# Swapping side chains in a minibinder against RusA

The target is the crossover junction endodeoxyribonuclease RusA from the Rhizobium/Agrobacterium group.

Target sequence: MVKSFNALLPFPPSVNNLFLNVSRGGRVKTAKYRQWEKEADASMPSGIVRLNGEVVALYTFGRPDKRRRDVANLEKAVGDTLTRWGVLEDDYQIVDIRLRWGKDGEVKPGQCRVELVEAA

Starting binder sequence: MKVKLLREVKEEPMPSSEAREVVRQFRDNPKLFLSNFGLDPDVYVTEVRIARRPRKGGYYYVTIYIREEEEE

Here is the predicted structure of the unmutated complex.
Amino acid sequence: MVKSFNALLPFPPSVNNLFLNVSRGGRVKTAKYRQWEKEADASMPSGIVRLNGEVVALYTFGRPDKRRRDVANLEKAVGDTLTRWGVLEDDYQIVDIRLRWGKDGEVKPGQCRVELVEAA
Amino acid sequence: MKVKLLREVKEEPMPSSEAREVVRQFRDNPKLFLSNFGLDPDVYVTEVRIARRPRKGGYYYVTIYIREEEEE
């Protein structure tokens, strides 16, 4: 039986809004990203399962409003969170990832559903 | 708003180290990454899939599939 991981997260910030550059050449997380991480951690499933080997992933996003957005910009925060939670050891484990907007009723506005499964 | 399937974008096999860099570039700056495959920076991406398939000799076949909104 292959292992899988499923969770609902709050709608993530765009990759463009995760970090600020500081004057000494480093970077820090934005306040928006730090707040989002707190909300995501509050929604973390109990009993985190580590997925081994190659993984297939599907992220489905619920638009929080009517603004036009690029779905590709929404992956970074989610993927880094799954690694931080211990679901993934290395983001390169994901050999096939699909990012899409959910249709009506699939995901609530302002939510993100992640579905990961070990590749057989 | 209309959605148009744009293209399957990447065909060339590559070694594992190159495939890893492709994934990193996408994750770190997806719009710039996709523009290198001809995506107009003024269009909005509504779906993307990146898949890595093994080939003989430790090489990988990377496929990128993009769907974008049609211009109104």
């Amino acid at each position: 039986m292959v292992k899988s991981f499923n969770a609902l997260l709050p709608f993530p910030p765009s990759v463009n809004n995760l970090f600020l550059n500081v004057s000494r050449g480093g970077r820090v997380k934005t306040a928006k990203y730090r707040q989002w991480e707190k909300e995501a951690d509050a929604s973390m499933p109990s009993g985190i399962v580590r997925l081994n080997g190659e993984v297939v992933a599907l992220y489905t996003f619920g638009r929080p409003d009517k603004r036009r957005r690029d779905v590709a910009n929404l992956e970074k925060a989610v993927g880094d969170t799954l690694t931080r939670w211990g679901v993934l050891e290395d983001d390169y484990q994901i050999v096939d990832i699909r990012l899409r907007w959910g249709k009506d009723g699939e995901v609530k506005p302002g939510q993100c559903r992640v579905e990961l499964v070990e590749a057989a | 708003m209309k959605v148009k399937l744009l293209r399957e974008v990447k065909e060339e096999p590559m070694p594992s180290s190159e495939a890893r860099e492709v994934v990193r570039q996408f994750r770190d700056n997806p719009k710039l990454f996709l523009s290198n495959f001809g995506l107009d920076p003024d269009v909005y991406v509504t779906e993307v899939r990146i898949a890595r398939r093994p080939r003989k000799g430790g090489y990988y076949y990377v496929t990128i599939y993009i769907r974008e909104e049609e211009e109104e």

Every structure and every effect on binding described here is a computed prediction, not a measurement.

## Variant 1

Q: The starting binder is the first reference. What happens with R to N at position 27 and R to Y at position 52?

A: Predicted binding is greatly reduced. In the binder's first helix, R27 forms salt bridges with target E75, D80 and D91, while the short, neutral asparagine reaches only D91. In its second strand, Y52 keeps the backbone pairing with target V95 but loses arginine's hydrogen bonds to Y92. Either loss could matter.

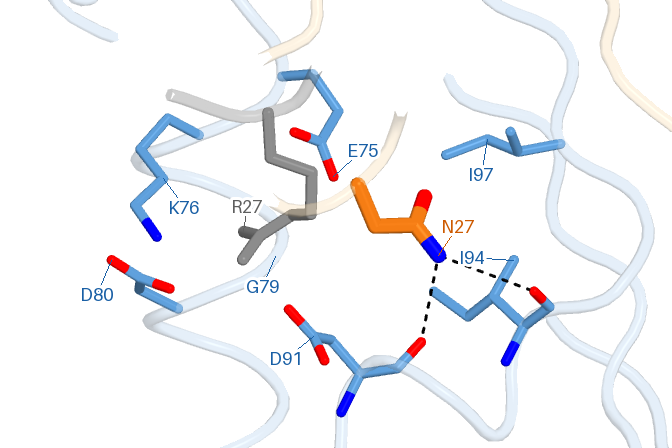
R to N at position 27 near target E75, D80 and D91, with the old side chain gray, the new one orange and target residues blue. The close-ups each come from a single predicted structure, whose polar contacts are dashed; some don't hold up in repeat predictions, and the text doesn't count them.

## Variant 2

Q: How does the binder fare with V to R at position 45 and I to V at position 50?

A: It comes out far behind in the prediction, with no reliable placement on the target. In the reference, these positions make backbone hydrogen bonds to target D70, V71 and I97. The new side chains may disturb that alignment.

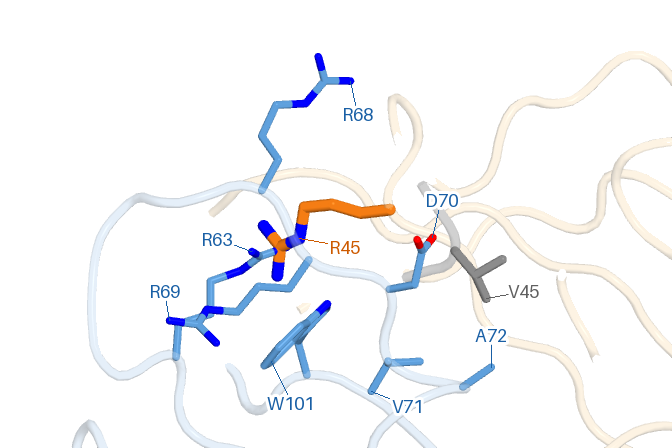
V to R at position 45, overlaid on the reference pose near target D70 and V71.

## Variant 3

Q: What follows from K to L at position 31 and A to S at position 51?

A: The modelled interaction gets much weaker, and the binding position becomes uncertain. Binder K31 only grazes target N73, and binder A51 rests against target D96. These modest contacts do not explain so large a drop.

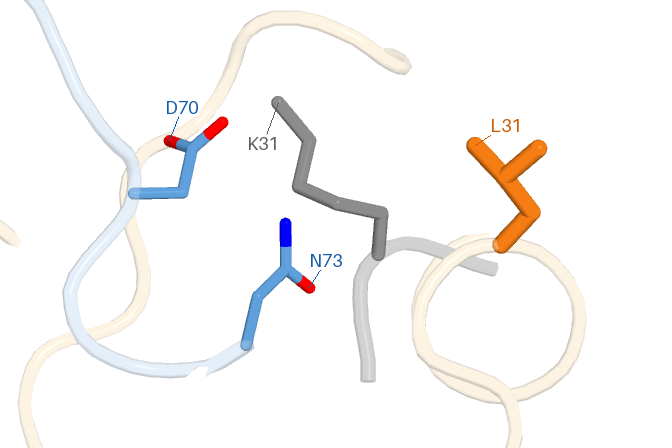
K to L at position 31, overlaid on the reference pose beside target D70 and N73.

## Variant 4

Q: What is the effect of R to K at position 27 with V to A at position 43?

A: The variant is far inferior by the score. Lysine keeps the salt bridges to target D80 and D91 but loses the one to E75 and the hydrogen bond to K76's backbone. Arginine's broad guanidinium group may span this acidic patch better, although the loop swap at 43 could also contribute.

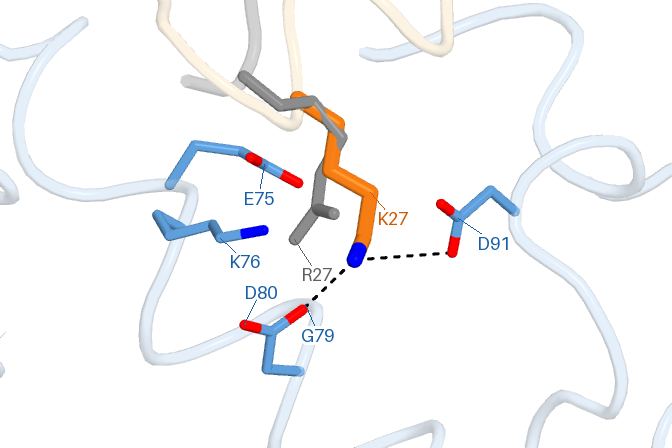
R to K at position 27 among target E75, K76, D80 and D91.

## Variant 5

Q: Consider R to K at position 20, F to L at position 26, D to P at position 28 and E to P at position 47. What results?

A: Predicted binding is sharply reduced, and no dependable complex emerges. The prolines remove acids that paired with target K76 and R98. Lacking an amide hydrogen, proline may also distort the binder's helix and strand.

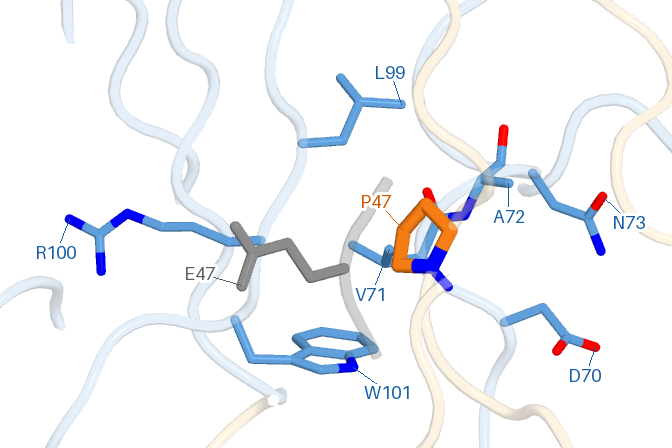
E to P at position 47, overlaid on the reference pose near target L99, R100 and W101.

## Variant 6

Q: Where do V to E at position 3 and T to S at position 46 leave the binder?

A: It comes out ahead in the prediction and becomes the reference, carrying both swaps forward. Loop position 3 has no consistent target contact before or after. On the strand, threonine's packing against target W101 gives way to glancing contacts from serine. The contacts do not explain the gain.

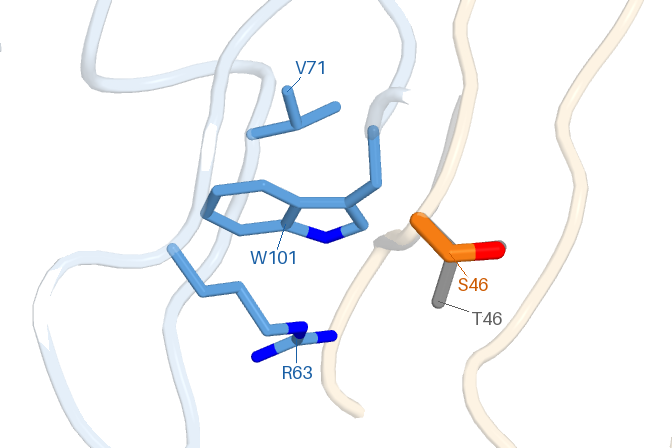
T to S at position 46 near target R63, V71 and W101.

## Variant 7

Q: What about V to M at position 23 with E to L at position 69?

A: The modelled interaction gets far weaker, leaving the pose unresolved. In the reference, binder V23 nestles against the hydrophobic target residues I94, V95 and I97, and binder E69 pairs with target R63. Leucine cannot keep that salt bridge, and the longer methionine may need different packing.

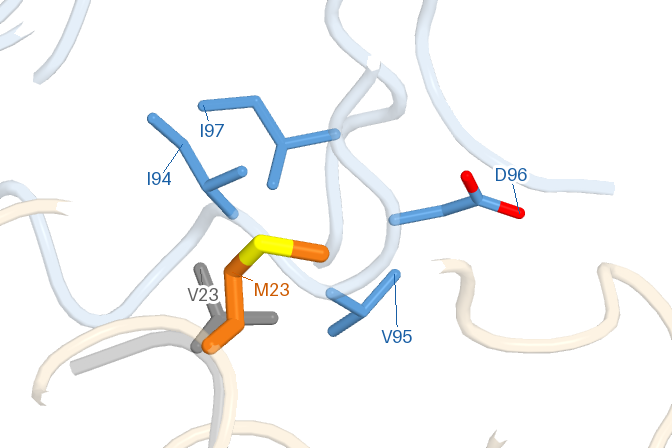
V to M at position 23, overlaid on the reference pose beside target I94, V95 and I97.

## Variant 8

Q: Take V to M at position 23, P to G at position 30, A to I at position 51 and E to Q at position 72. What results?

A: Predicted binding is improved, and all four swaps enter the reference. M23 lies against target Y92 instead of valine's hydrophobic patch. G30 and I51 only brush the target, and Q72 makes no lasting contact.

Elsewhere, binder S16 gains hydrogen bonds to target Y92 and binder E3 pairs with target R98, while binder R24 and R52 lose contacts with target Y92 and E54, respectively. The benefit may come from this rearrangement, but no single swap can be credited. Methionine at 23 is evidently acceptable in this setting.

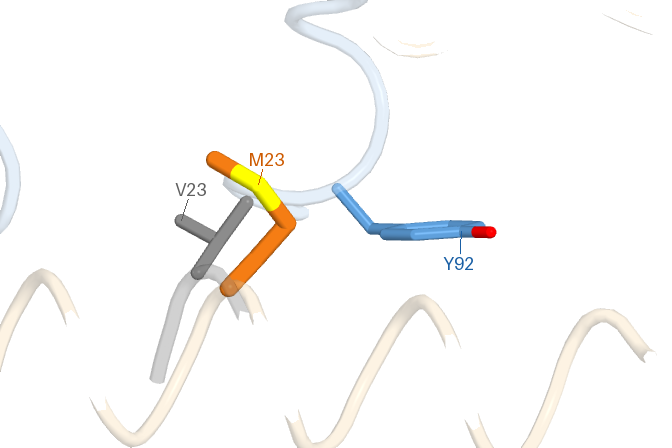
V to M at position 23 beside target Y92, with the old binder overlaid on the new pose.

## Variant 9

Q: How do R to K at position 20, F to Y at position 26, K to R at position 31 and R to E at position 52 act together?

A: The variant falls far behind in the prediction and cannot be placed with confidence. Binder R20 and R52 both contact target Y92 in the reference. Reversing the charge at 52 is a plausible cause, though the three conservative swaps may share the blame.

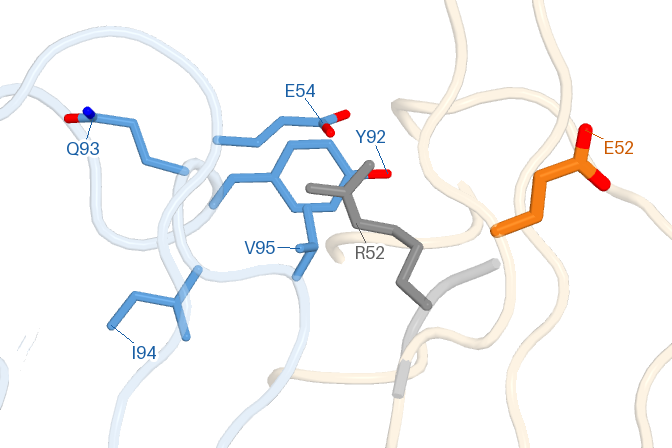
R to E at position 52, overlaid on the reference pose near target E54, Y92 and V95.

## Variant 10

Q: What comes of A to P at position 19 and I to R at position 51?

A: The result is far inferior by the score. R51 gains a salt bridge to target D96, but P19 meets target I94 and V95 instead of Y92. Binder S16 loses its hydrogen bonds to Y92, and binder R20 trades target D90 for E75, close to the positive K76. Proline may shift the helix at a cost the new bridge cannot repay.

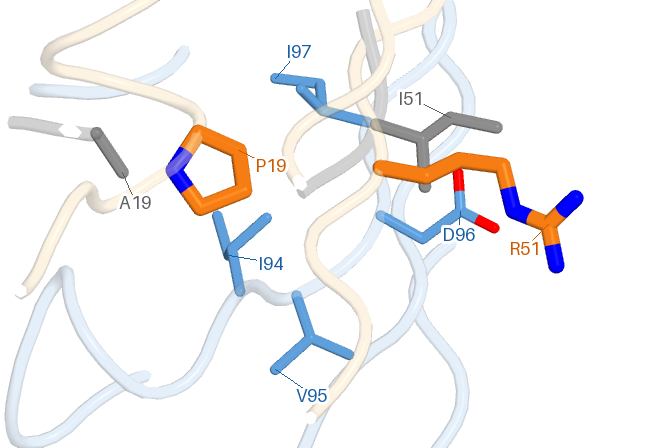
A to P at position 19 and I to R at position 51 near target I94, V95 and D96, with the old binder overlaid on the new pose.

## Variant 11

Q: The swaps are M to A at position 23, K to R at position 31, Y to W at position 60 and E to D at position 69. How do they fare?

A: Predicted binding is heavily reduced, with no trustworthy pose. Alanine probably cannot reach target Y92 as methionine does. The swaps at 31 and 69 keep their charges but alter their reach, possibly straining salt bridges to target D70, R63 and R68.

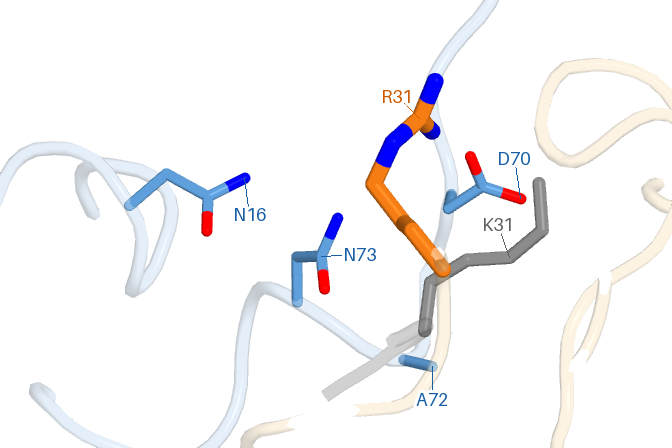
K to R at position 31, overlaid on the reference pose near target D70 and N73.

## Variant 12

Q: What do R to Q at position 27 and I to P at position 50 do?

A: The modelled interaction gets much weaker, and the arrangement becomes uncertain. Neutral glutamine cannot make arginine's salt bridges. Binder I50 pairs backbone to backbone with target I97, a geometry that proline is likely to disrupt.

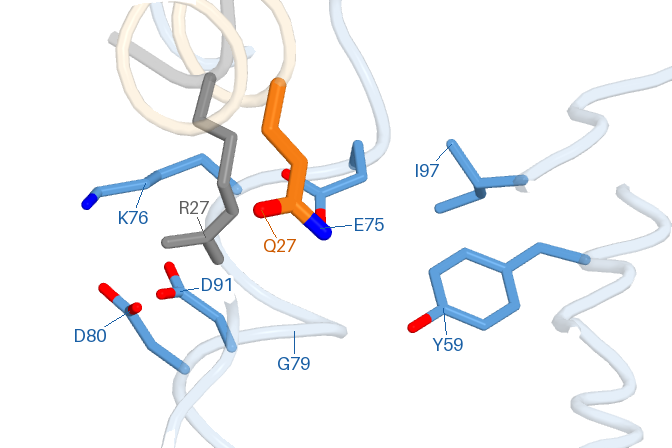
R to Q at position 27, overlaid on the reference pose among target E75, D80 and D91.

## Variant 13

Q: Combine F to L at position 26, K to L at position 31, V to F at position 45 and R to K at position 49. What happens?

A: This variant lands far behind in the prediction, without a convincing pose. Leucine at 31 cannot keep the salt bridge to target D70, and phenylalanine may crowd the binder loop that bonds to target D70 and V71. Both positions also changed in earlier large losses, though never alone.

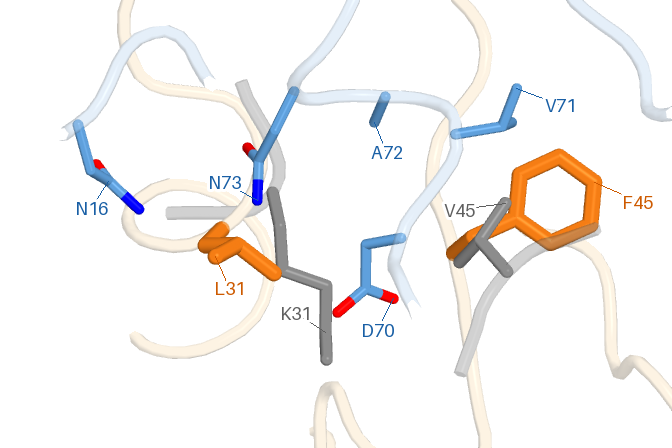
V to F at position 45 and K to L at position 31, overlaid on the reference pose near target D70, V71 and N73.

## Variant 14

Q: What is the outcome of E to V at position 3, R to N at position 20, I to F at position 50 and E to A at position 69?

A: Predicted binding is reduced. The swaps at 3, 20 and 69 remove salt bridges to target R98, D90, R63 and R68, and binder S16 and A19 let go of target Y92. F50 retains the backbone bond to target I97, so those lost contacts seem the likelier cause.

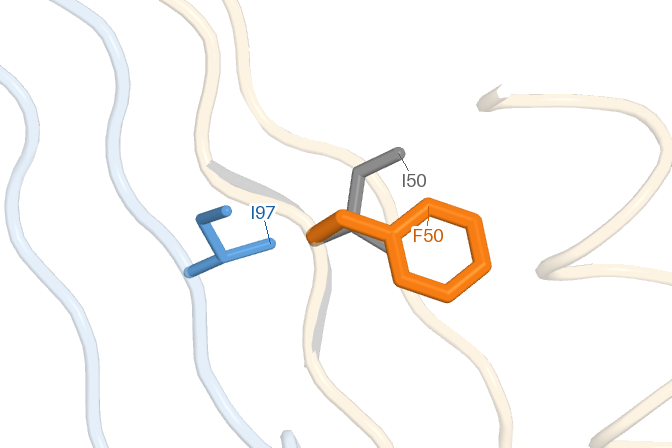
I to F at position 50 beside target I97.

## Variant 15

Q: How does the binder respond to S to D at position 16, F to V at position 26, N to Q at position 29 and E to Q at position 71?

A: It is far inferior by the score. The binder shifts, and none of the new residues holds a target contact. Packing between binder F26 and target L99 disappears, as do the contacts of binder S16, A19 and M23 with target Y92. The first helix appears to lose much of its grip.

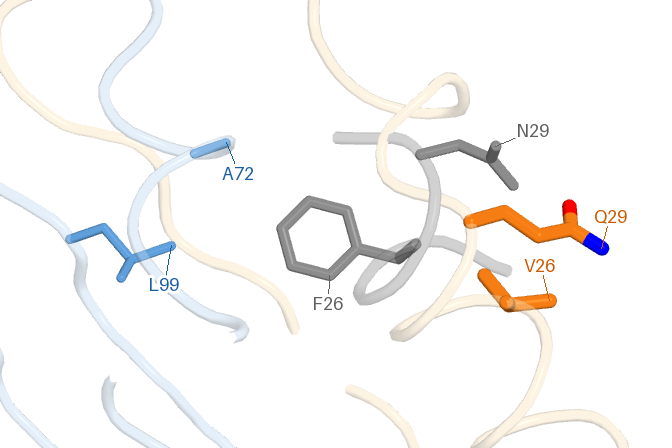
F to V at position 26 and N to Q at position 29, with target A72 and L99.

## Variant 16

Q: What changes with R to A at position 27 and E to G at position 69?

A: The modelled interaction gets weaker. Both positions lose their salt bridges, while binder F26 gains packing against target E75. The drop is smaller than in the variants with asparagine, lysine or glutamine at 27. Their companion swaps differ, so lost charge at 27 cannot by itself account for the size of each loss.

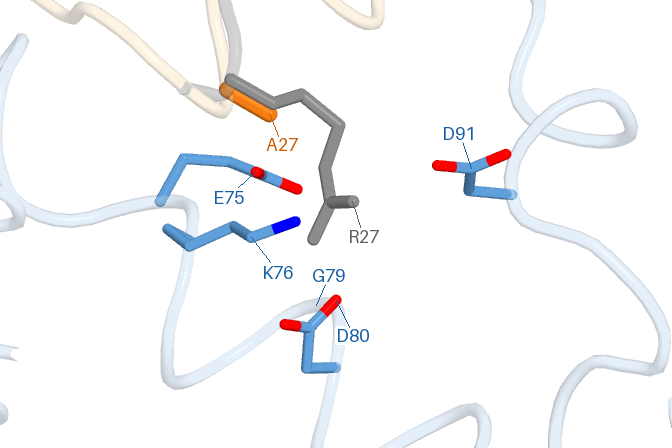
R to A at position 27 facing target E75, K76, D80 and D91.

## Variant 17

Q: How does S to E at position 16 with Y to I at position 44 compare?

A: Predicted binding is essentially unchanged, and the reference stays. E16 leans on target Y92 in place of serine's hydrogen bonds. I44 keeps the packing on target R68 and R69 and adds D70. These contacts may offset those lost by binder E3 and M23.

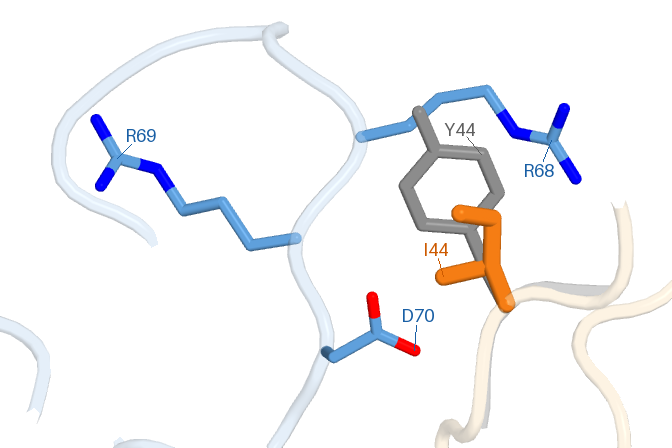
Y to I at position 44 against target R68, R69 and D70.

## Variant 18

Q: What results from R to E at position 27, N to P at position 29, Y to L at position 44 and R to M at position 49?

A: The variant comes out far behind in the prediction, with its placement in doubt. Glutamate would face target E75, D80 and D91, where repulsion is likely. Methionine cannot form arginine's salt bridge to target D96, and proline may disturb the end of the helix.

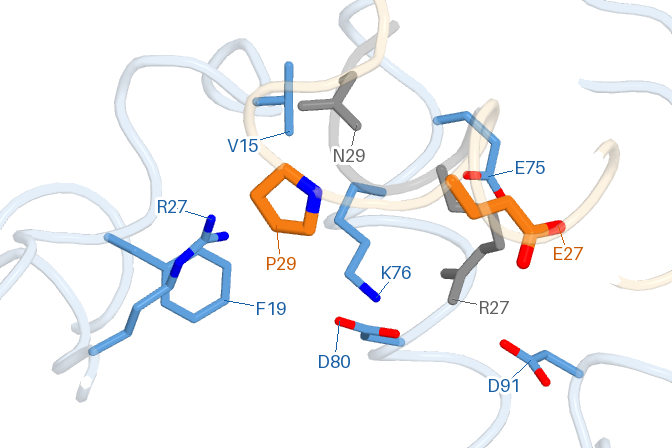
R to E at position 27 and N to P at position 29, overlaid on the reference pose near target V15, E75, D80 and D91.

## What RusA wants from a binder

The best design is variant 8, which is far superior to the start by the score and has a confidently predicted interface. It carries E3 and S46 from variant 6, plus M23, G30, I51 and Q72.

Final binder sequence: MKEKLLREVKEEPMPSSEAREVMRQFRDNGKLFLSNFGLDPDVYVSEVRIIRRPRKGGYYYVTIYIREEEEQ

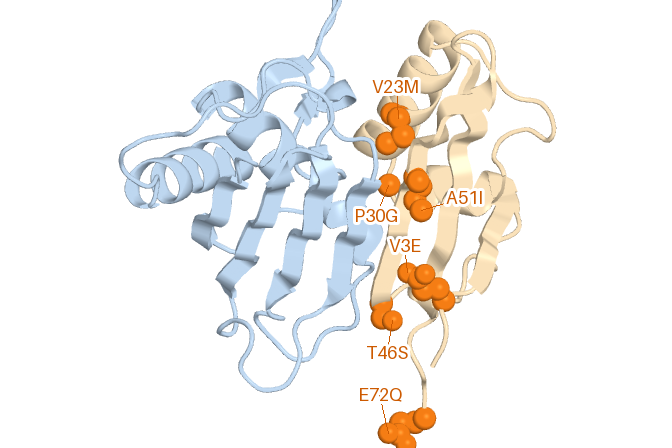
The final complex, with the target pale blue, the binder pale orange and side chains that differ from the start as orange spheres.

The predictions favor a binder whose backbone, from position 45 to 52, pairs with target V71 and with V95, I97, L99 and W101. Alongside it, binder E47 and R49 complement the charges of target R98 and D96.

On the first helix, they favor arginine at 27 facing target E75, D80 and D91, arginine at 20 for target D90, and phenylalanine at 26 against target L99. Binder S16, A19, R20, M23 and R52 surround target Y92. Lysine at 31 suits target D70, and glutamate at 69 suits target R63 and R68. Binder positions 16 and 44 tolerate at least some change.

The predictions argue against removing or reversing these paired charges, putting proline into the contacting helix or strand, and assuming that side chains of like charge are interchangeable. Because every variant combines swaps, each preference for a single position remains an inference.